A minibinder against a single-stranded DNA binding OB fold

A surface that mixes exposed aromatic rings with charged side chains poses a double problem: a partner must cover the rings while leaving nearby polar groups with water or other hydrogen-bond partners. The target here, a single-stranded DNA binding protein Ssb-like OB fold domain-containing protein, presents such a surface to two helices of a 65-residue minibinder. All structures are computed, and every verdict on binding is a prediction drawn from a modelled interface, not a measurement.

Target sequence: MKIAELKPGMRRVDVKGKIVDVESPREVQTKFGPGQVASATLQDESGSVKVTLWNENISKVAVNDTVEIQNGYVDSFRGELQLNVGRYGKLAKVE

Starting design: NNFKSKKEQFWEKYGGEFLRVVRRYQREIAELKKRGEGSEEDIEEAEYQMTMWKTLMFKEADALQ

Computed backbone of the complex, before any changes:
Amino acid sequence: MKIAELKPGMRRVDVKGKIVDVESPREVQTKFGPGQVASATLQDESGSVKVTLWNENISKVAVNDTVEIQNGYVDSFRGELQLNVGRYGKLAKVE
Amino acid sequence: NNFKSKKEQFWEKYGGEFLRVVRRYQREIAELKKRGEGSEEDIEEAEYQMTMWKTLMFKEADALQ
């Protein structure tokens, strides 16, 4: 589906796009112990969305990569959408 | 009147929205539990997403101090 079609509360979304920005990872304490989180911007022909990347997913992307996210979960906070990779979801470079 | 910290200002402005998001997750989990067999992975996913989302929001609020 296209990024412009994303709405809050959607589950199991599949999107494909280009990574145009990746913020530096930040360390955070989670219920499951220490972890890392980073925000990236994913762009397709319809728009862009922030993607929240946890732990090993951070190293899977770089600026200019084309990636696919399967089984994503969509939140909204402070007027901005956030696309999350599910626990059983996949993030993969297409090229 | 007391001077409000940035953390206090954050929760005054966004606390209602934060609670609405948490309640949305809680309702989703409750509905999945009612479906019975076949919902276990969806329940785990929703609980995980709620936990990680809350963790990130608290981190953003704490960074304002």
């Amino acid at each position: 589906m296209k990024i412009a079609e994303l709405k809050p509360g959607m589950r199991r979304v599949d999107v494909k796009g280009k990574i145009v920005d990746v913020e530096s990872p930040r360390e955070v304490q989670t219920k499951f112990g220490p972890g890392q989180v980073a925000s990236a911007t994913l762009q397709d022909e319809s728009g862009s969305v922030k993607v929240t990347l946890w732990n090993e997913n951070i190293s899977k992307v770089a600026v200019n990569d084309t990636v696919e996210i399967q089984n994503g979960y969509v939140d909204s906070f402070r007027g901005e959408l956030q696309l999350n990779v599910g626990r059983y979801g996949k993030l993969a470079k297409v090229e | 009147n007391n001077f409000k910290s940035k953390k206090e200002q954050f929760w005054e402005k966004y606390g209602g929205e934060f609670l609405r998001v948490v309640r949305r997750y809680q309702r989703e989990i409750a509905e999945l539990k009612k479906r019975g067999e076949g919902s276990e992975e969806d329940i785990e996913e929703a609980e995980y997403q709620m936990t990680m989302w809350k963790t990130l929001m608290f981190k953003e609020a704490d960074a304002l101090q």

Each round mutates the parent, meaning the best design so far. Mutated residues belong to the binder, and the partners they touch belong to the target.

Round 1 makes the mutation W53Y in the second helix, where Trp53 rests against Asp75 and Phe77. The variant is a far better predicted binder and becomes the parent. Tyr53 keeps both contacts and adds a hydrogen bond to the Ser76 backbone, while the binder's Glu17 gains one to the Gly79 backbone. Tyrosine probably suits this strand because it combines aromatic packing with a well-placed hydroxyl.

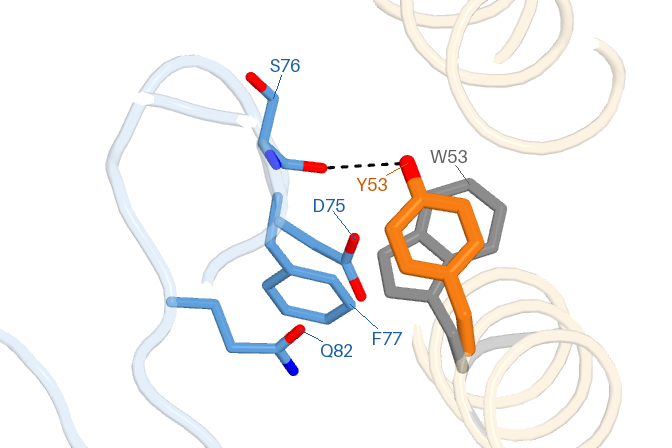
W53Y beside target Asp75, Ser76 and Phe77, with the old side chain in gray, the new one in orange and target residues in blue. These views use one predicted model apiece and draw its polar contacts as dashes; the text counts only contacts that most of the models share.

Round 2 tests Y14R in the first helix, replacing a ring that lies against Arg78. The design is predicted to bind far worse, and the parent stays. Arg14 still touches Arg78 and hydrogen-bonds to its backbone, but the binder's Phe10 loses contact with that residue. Setting one positive charge beside another likely costs more than the new bond returns.

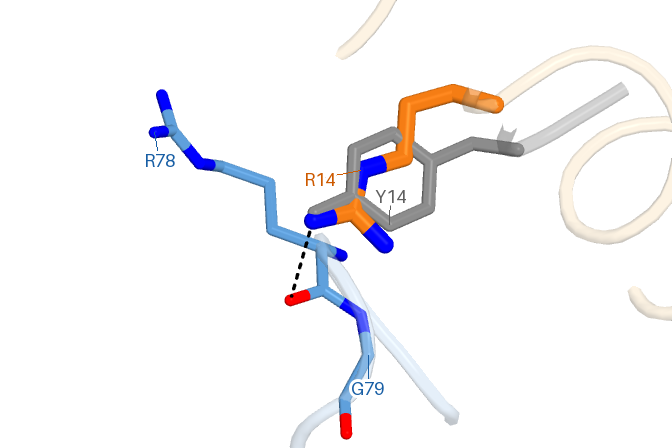
Y14R with target Arg78 and Gly79.

In round 3, Q49N shortens a second-helix side chain that leans on Tyr73. Predicted binding is essentially unchanged, so Gln49 remains. Asn49 keeps the contact and adds a hydrogen bond to Tyr73, a gain perhaps offset by rearranged salt bridges elsewhere.

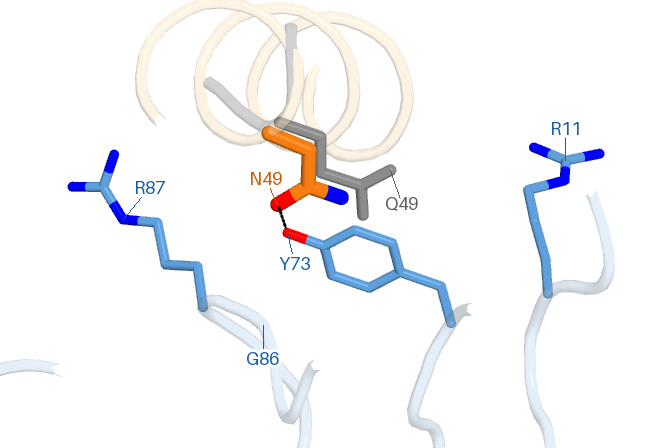
Q49N among target Arg11, Tyr73, Gly86 and Arg87.

Round 4 replaces the same glutamine, still against Tyr73, through Q49R. This variant outperforms the parent in silico and succeeds it. Arg49 retains the Tyr73 contact, and the binder's Glu41 gains a backbone hydrogen bond with Tyr88. Arginine often pairs favorably with aromatic rings, which may outweigh its closeness here to the like charge of the target's Arg11.

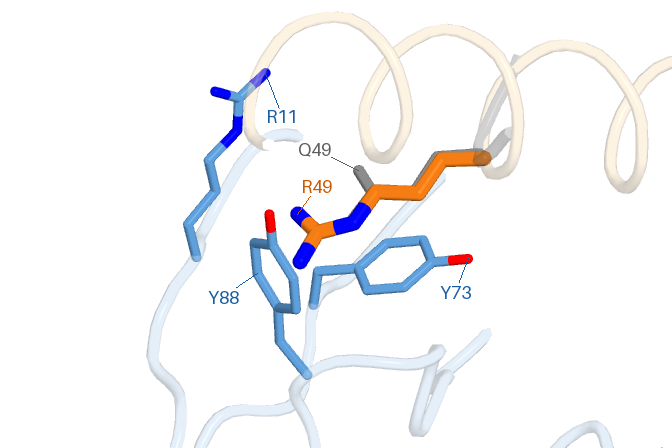
Q49R near target Arg11, Tyr73 and Tyr88.

Round 5 introduces R49P, exchanging the arginine that sits by Tyr73 and Arg11. The result is a far poorer predicted binder and is set aside. Pro49 still meets Tyr73, but proline lacks the backbone amide hydrogen that a helix relies on and probably distorts this central stretch.

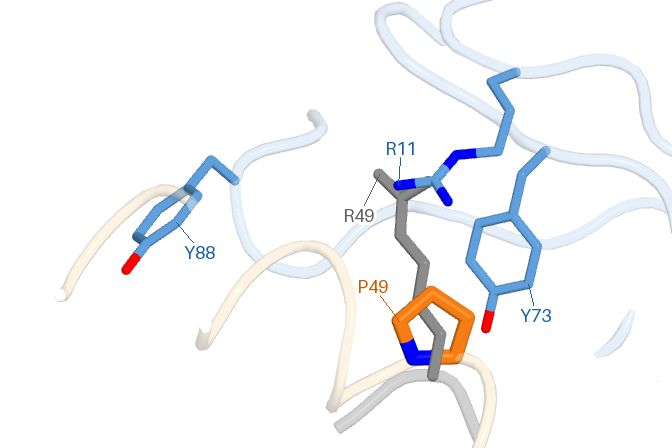
R49P near target Arg11, Tyr73 and Tyr88.

Round 6 applies E60R to a second-helix glutamate that touches Phe77 and forms salt bridges with Arg26 and Arg78. The mutation is expected to hurt, and Glu60 stays. Arg60 preserves the packing against Phe77 and Arg78, so the likely cause is electrostatic: both attractions become repulsions.

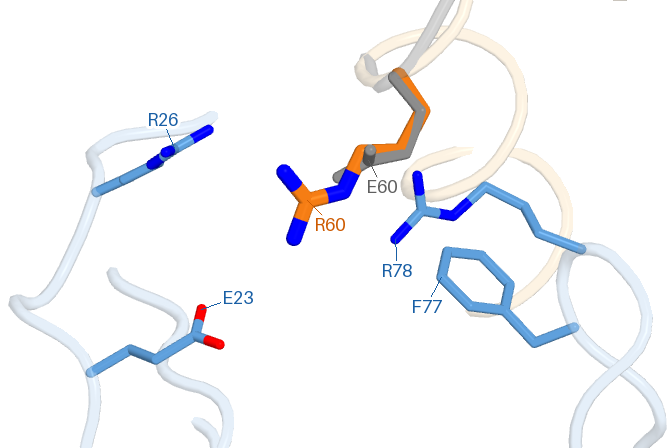
E60R with target Arg26, Phe77 and Arg78.

In round 7, M57V alters a residue one helical turn earlier that contacts Phe77. The variant underperforms by a wide margin in silico and is dropped. Val57 also reaches Phe77, so the local contacts do not explain the loss. A short, branched side chain may fit the ring less closely and favor the helix less.

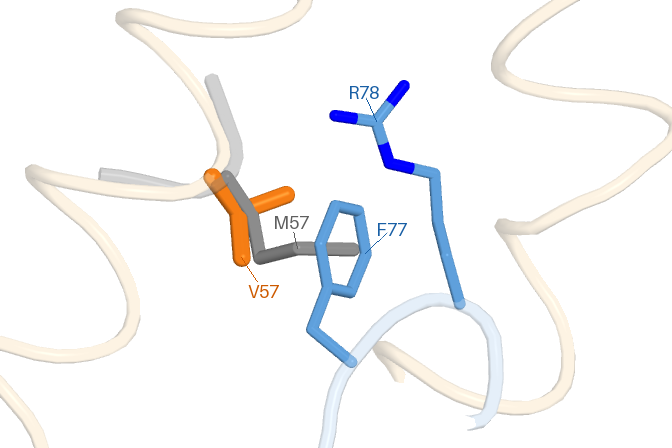
M57V beside target Phe77 and Arg78.

Round 8 tries K59L late in the second helix, where Lys59 lies against Val28 and hydrogen-bonds to the Glu27 backbone. The design is predicted to bind better and becomes the parent. Leu59 gives up the hydrogen bond and nestles against Val28 and Arg26. Added nonpolar contact and the removal of a positive charge near the target's Arg26 may both contribute.

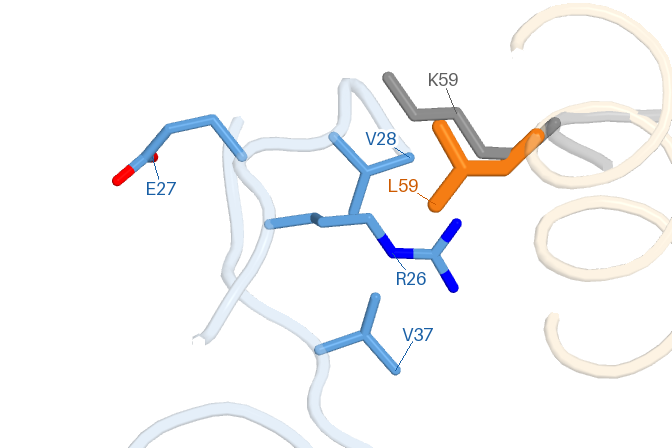
K59L against target Arg26, Glu27, Val28 and Val37.

Round 9 makes E17D in the first helix. Glu17 runs along Ser76, Phe77 and Arg78 and hydrogen-bonds to the backbone of Arg78 and Gly79. The variant is a poorer predicted binder and is not kept. Asp17 holds no lasting contact with the target, apparently because its carboxylate, one methylene closer to the helix, cannot reach the loop.

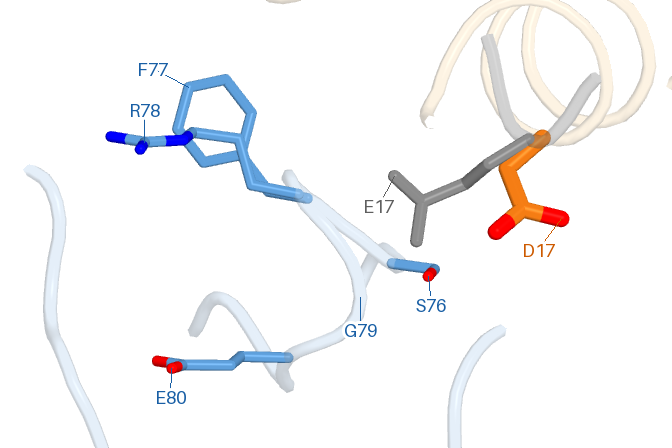
E17D alongside target Ser76 through Glu80.

Round 10 brings T51Y to a second-helix position touching the loop residues Lys31 and Phe32. It performs about as well as the parent in silico, and Thr51 is retained. Tyr51 adds contact with Thr30 and a hydrogen bond to the Lys31 backbone, but the binder's Met52 loses Phe32, suggesting an even trade.

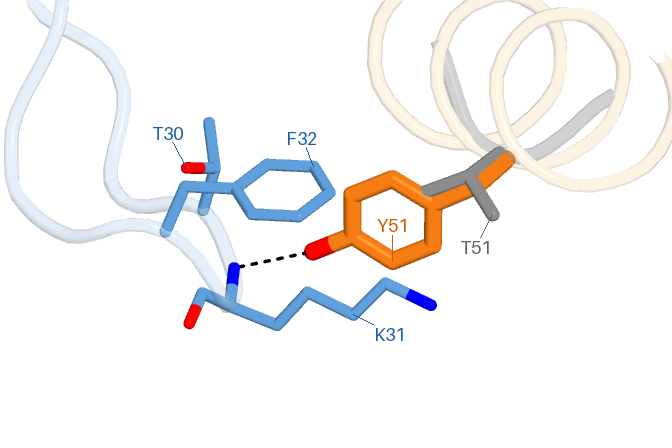
T51Y with target Thr30, Lys31 and Phe32.

Round 11 returns to the arginine beside Tyr73 and Arg11 with R49M. The design is predicted to bind worse, so Arg49 stays. Met49 removes the like-charge pairing and touches Tyr73, Asn84 and Gly86, yet this broader contact may not replace a cation next to the ring. The binder's Glu45 also loses its salt bridge to Arg87, although the same loss carries no net penalty in round 3.

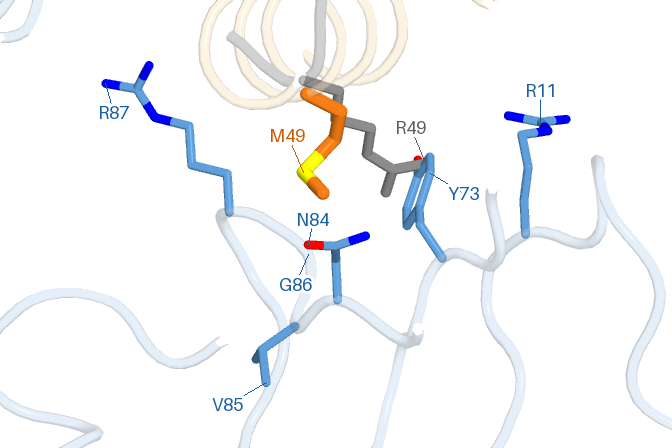
R49M among target Arg11, Tyr73, Asn84 and Gly86.

In round 12, L56K changes a second-helix leucine in contact with Val37 and Phe77. The mutation is expected neither to help nor to hurt and is not adopted. Lys56 keeps both partners, extends to Thr52 and Trp54, and hydrogen-bonds to Ser39. The cost of partly burying a charge may cancel these gains.

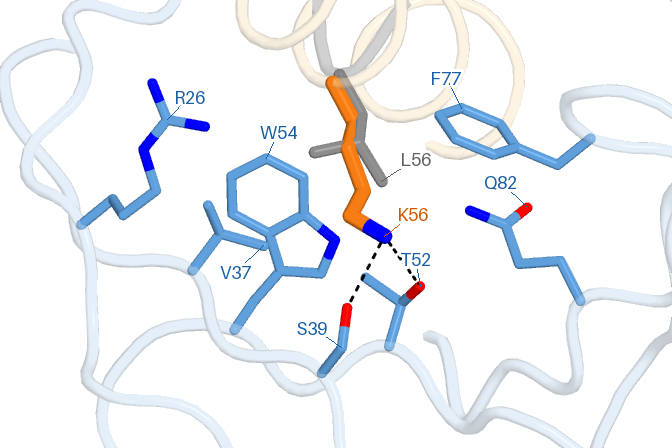
L56K amid target Val37, Ser39, Thr52, Trp54 and Phe77.

Round 13 tests E17H at the glutamate that grips the backbone of Arg78 and Gly79. This is a much poorer predicted binder, and the parent stands. His17 hydrogen-bonds to Ser76 instead. Taken with the aspartate variant, this suggests that the loop needs a carboxylate delivered at glutamate's length.

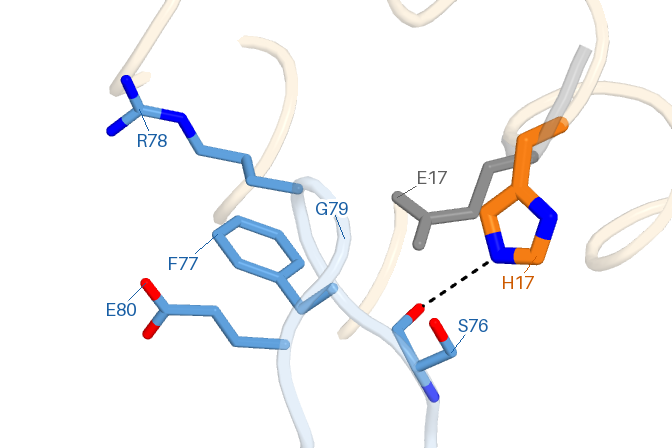
E17H alongside target Ser76 through Glu80.

Round 14 makes D42V early in the second helix, where Asp42 only grazes Tyr88. Predicted binding holds level, and the parent is kept. Val42 has no persistent partner, consistent with a peripheral position that contributes little.

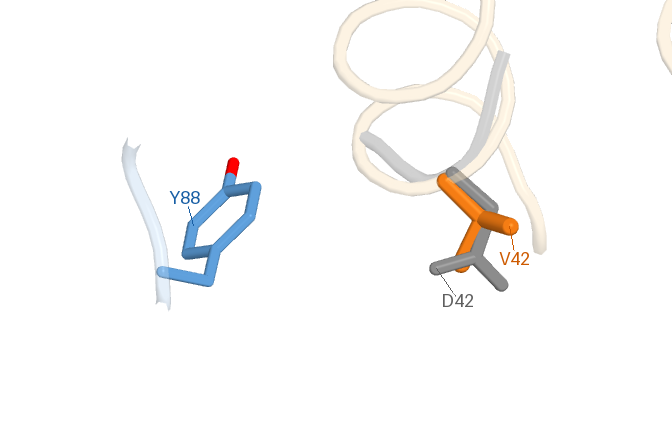
D42V near target Tyr88.

In round 15, L59Y puts a ring in place of the leucine lying on Arg26 and Val28. The variant is a comparable predicted binder, so Leu59 remains. Tyr59 touches the same residues, and its extra bulk seems to find nothing further to engage.

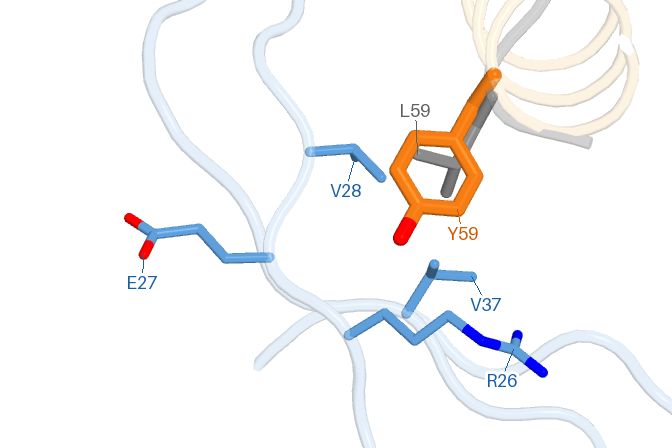
L59Y against target Arg26, Glu27, Val28 and Val37.

Round 16 applies Y53R to the tyrosine that contacts Asp75 and Phe77 and bonds to the Ser76 backbone. The mutation is expected to hurt greatly and is discarded. Arg53 keeps Phe77, forms a salt bridge with Asp75 and hydrogen-bonds to Gln82. However, the Ser76 bond disappears, and the binder's Glu17 loses much of its hold on the adjoining loop. As with tryptophan, the lack of the tyrosine's backbone bond and of a fully seated Glu17 is the likely weakness.

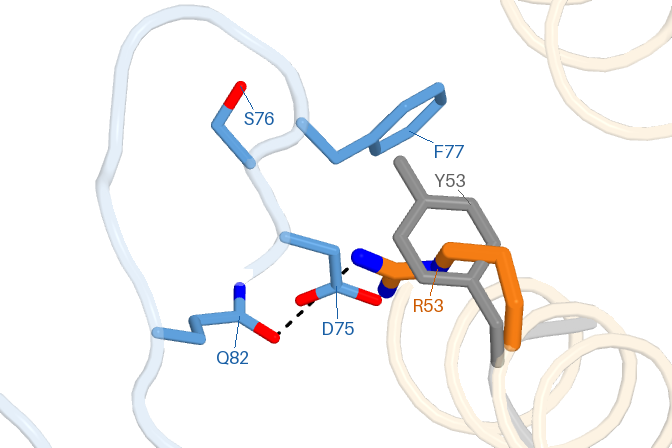
Y53R beside target Asp75, Ser76, Phe77 and Gln82.

The best design overall carries W53Y, Q49R and K59L and is predicted to bind far better than the starting design, with a confidently modelled interface.

Final design: NNFKSKKEQFWEKYGGEFLRVVRRYQREIAELKKRGEGSEEDIEEAEYRMTMYKTLMFLEADALQ

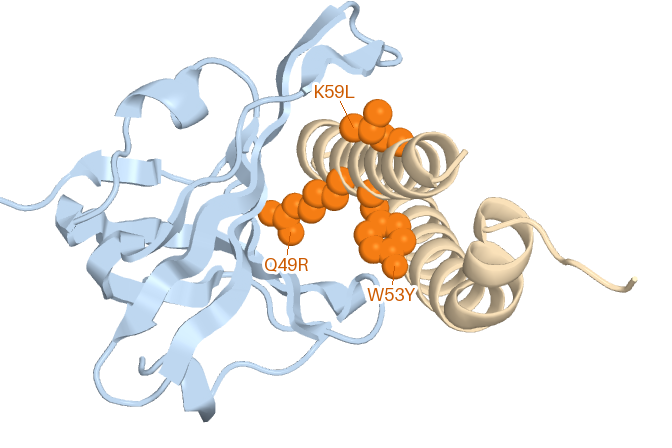
The whole final complex, with the target in pale blue, the binder in pale orange and the side chains changed by W53Y, Q49R and K59L as orange spheres.

The predictions favor a binder that surrounds the target's Phe77 and hydrogen-bonds to the backbone on either side of it. On the binder, that means tyrosine at 53, glutamate at 17 and methionine at 57, with Tyr14 against the target's Arg78 and Glu60 pairing with the target's Arg26 and Arg78. Arginine is the best of the residues tried at binder position 49, beside the target's Tyr73, and position 59 prefers an uncharged packing residue, leucine or tyrosine, to lysine. Binder positions 42, 51 and 56 tolerate the substitutions tried without benefiting from them.

The predictions disfavor arginine at binder positions 14, 53 and 60, aspartate or histidine at 17, valine at 57, and proline or methionine at 49. Additional contacts alone do not ensure better predicted binding. This surface appears to reward side chains with the reach and shape to meet its rings and exposed backbone without unsettling their neighbors.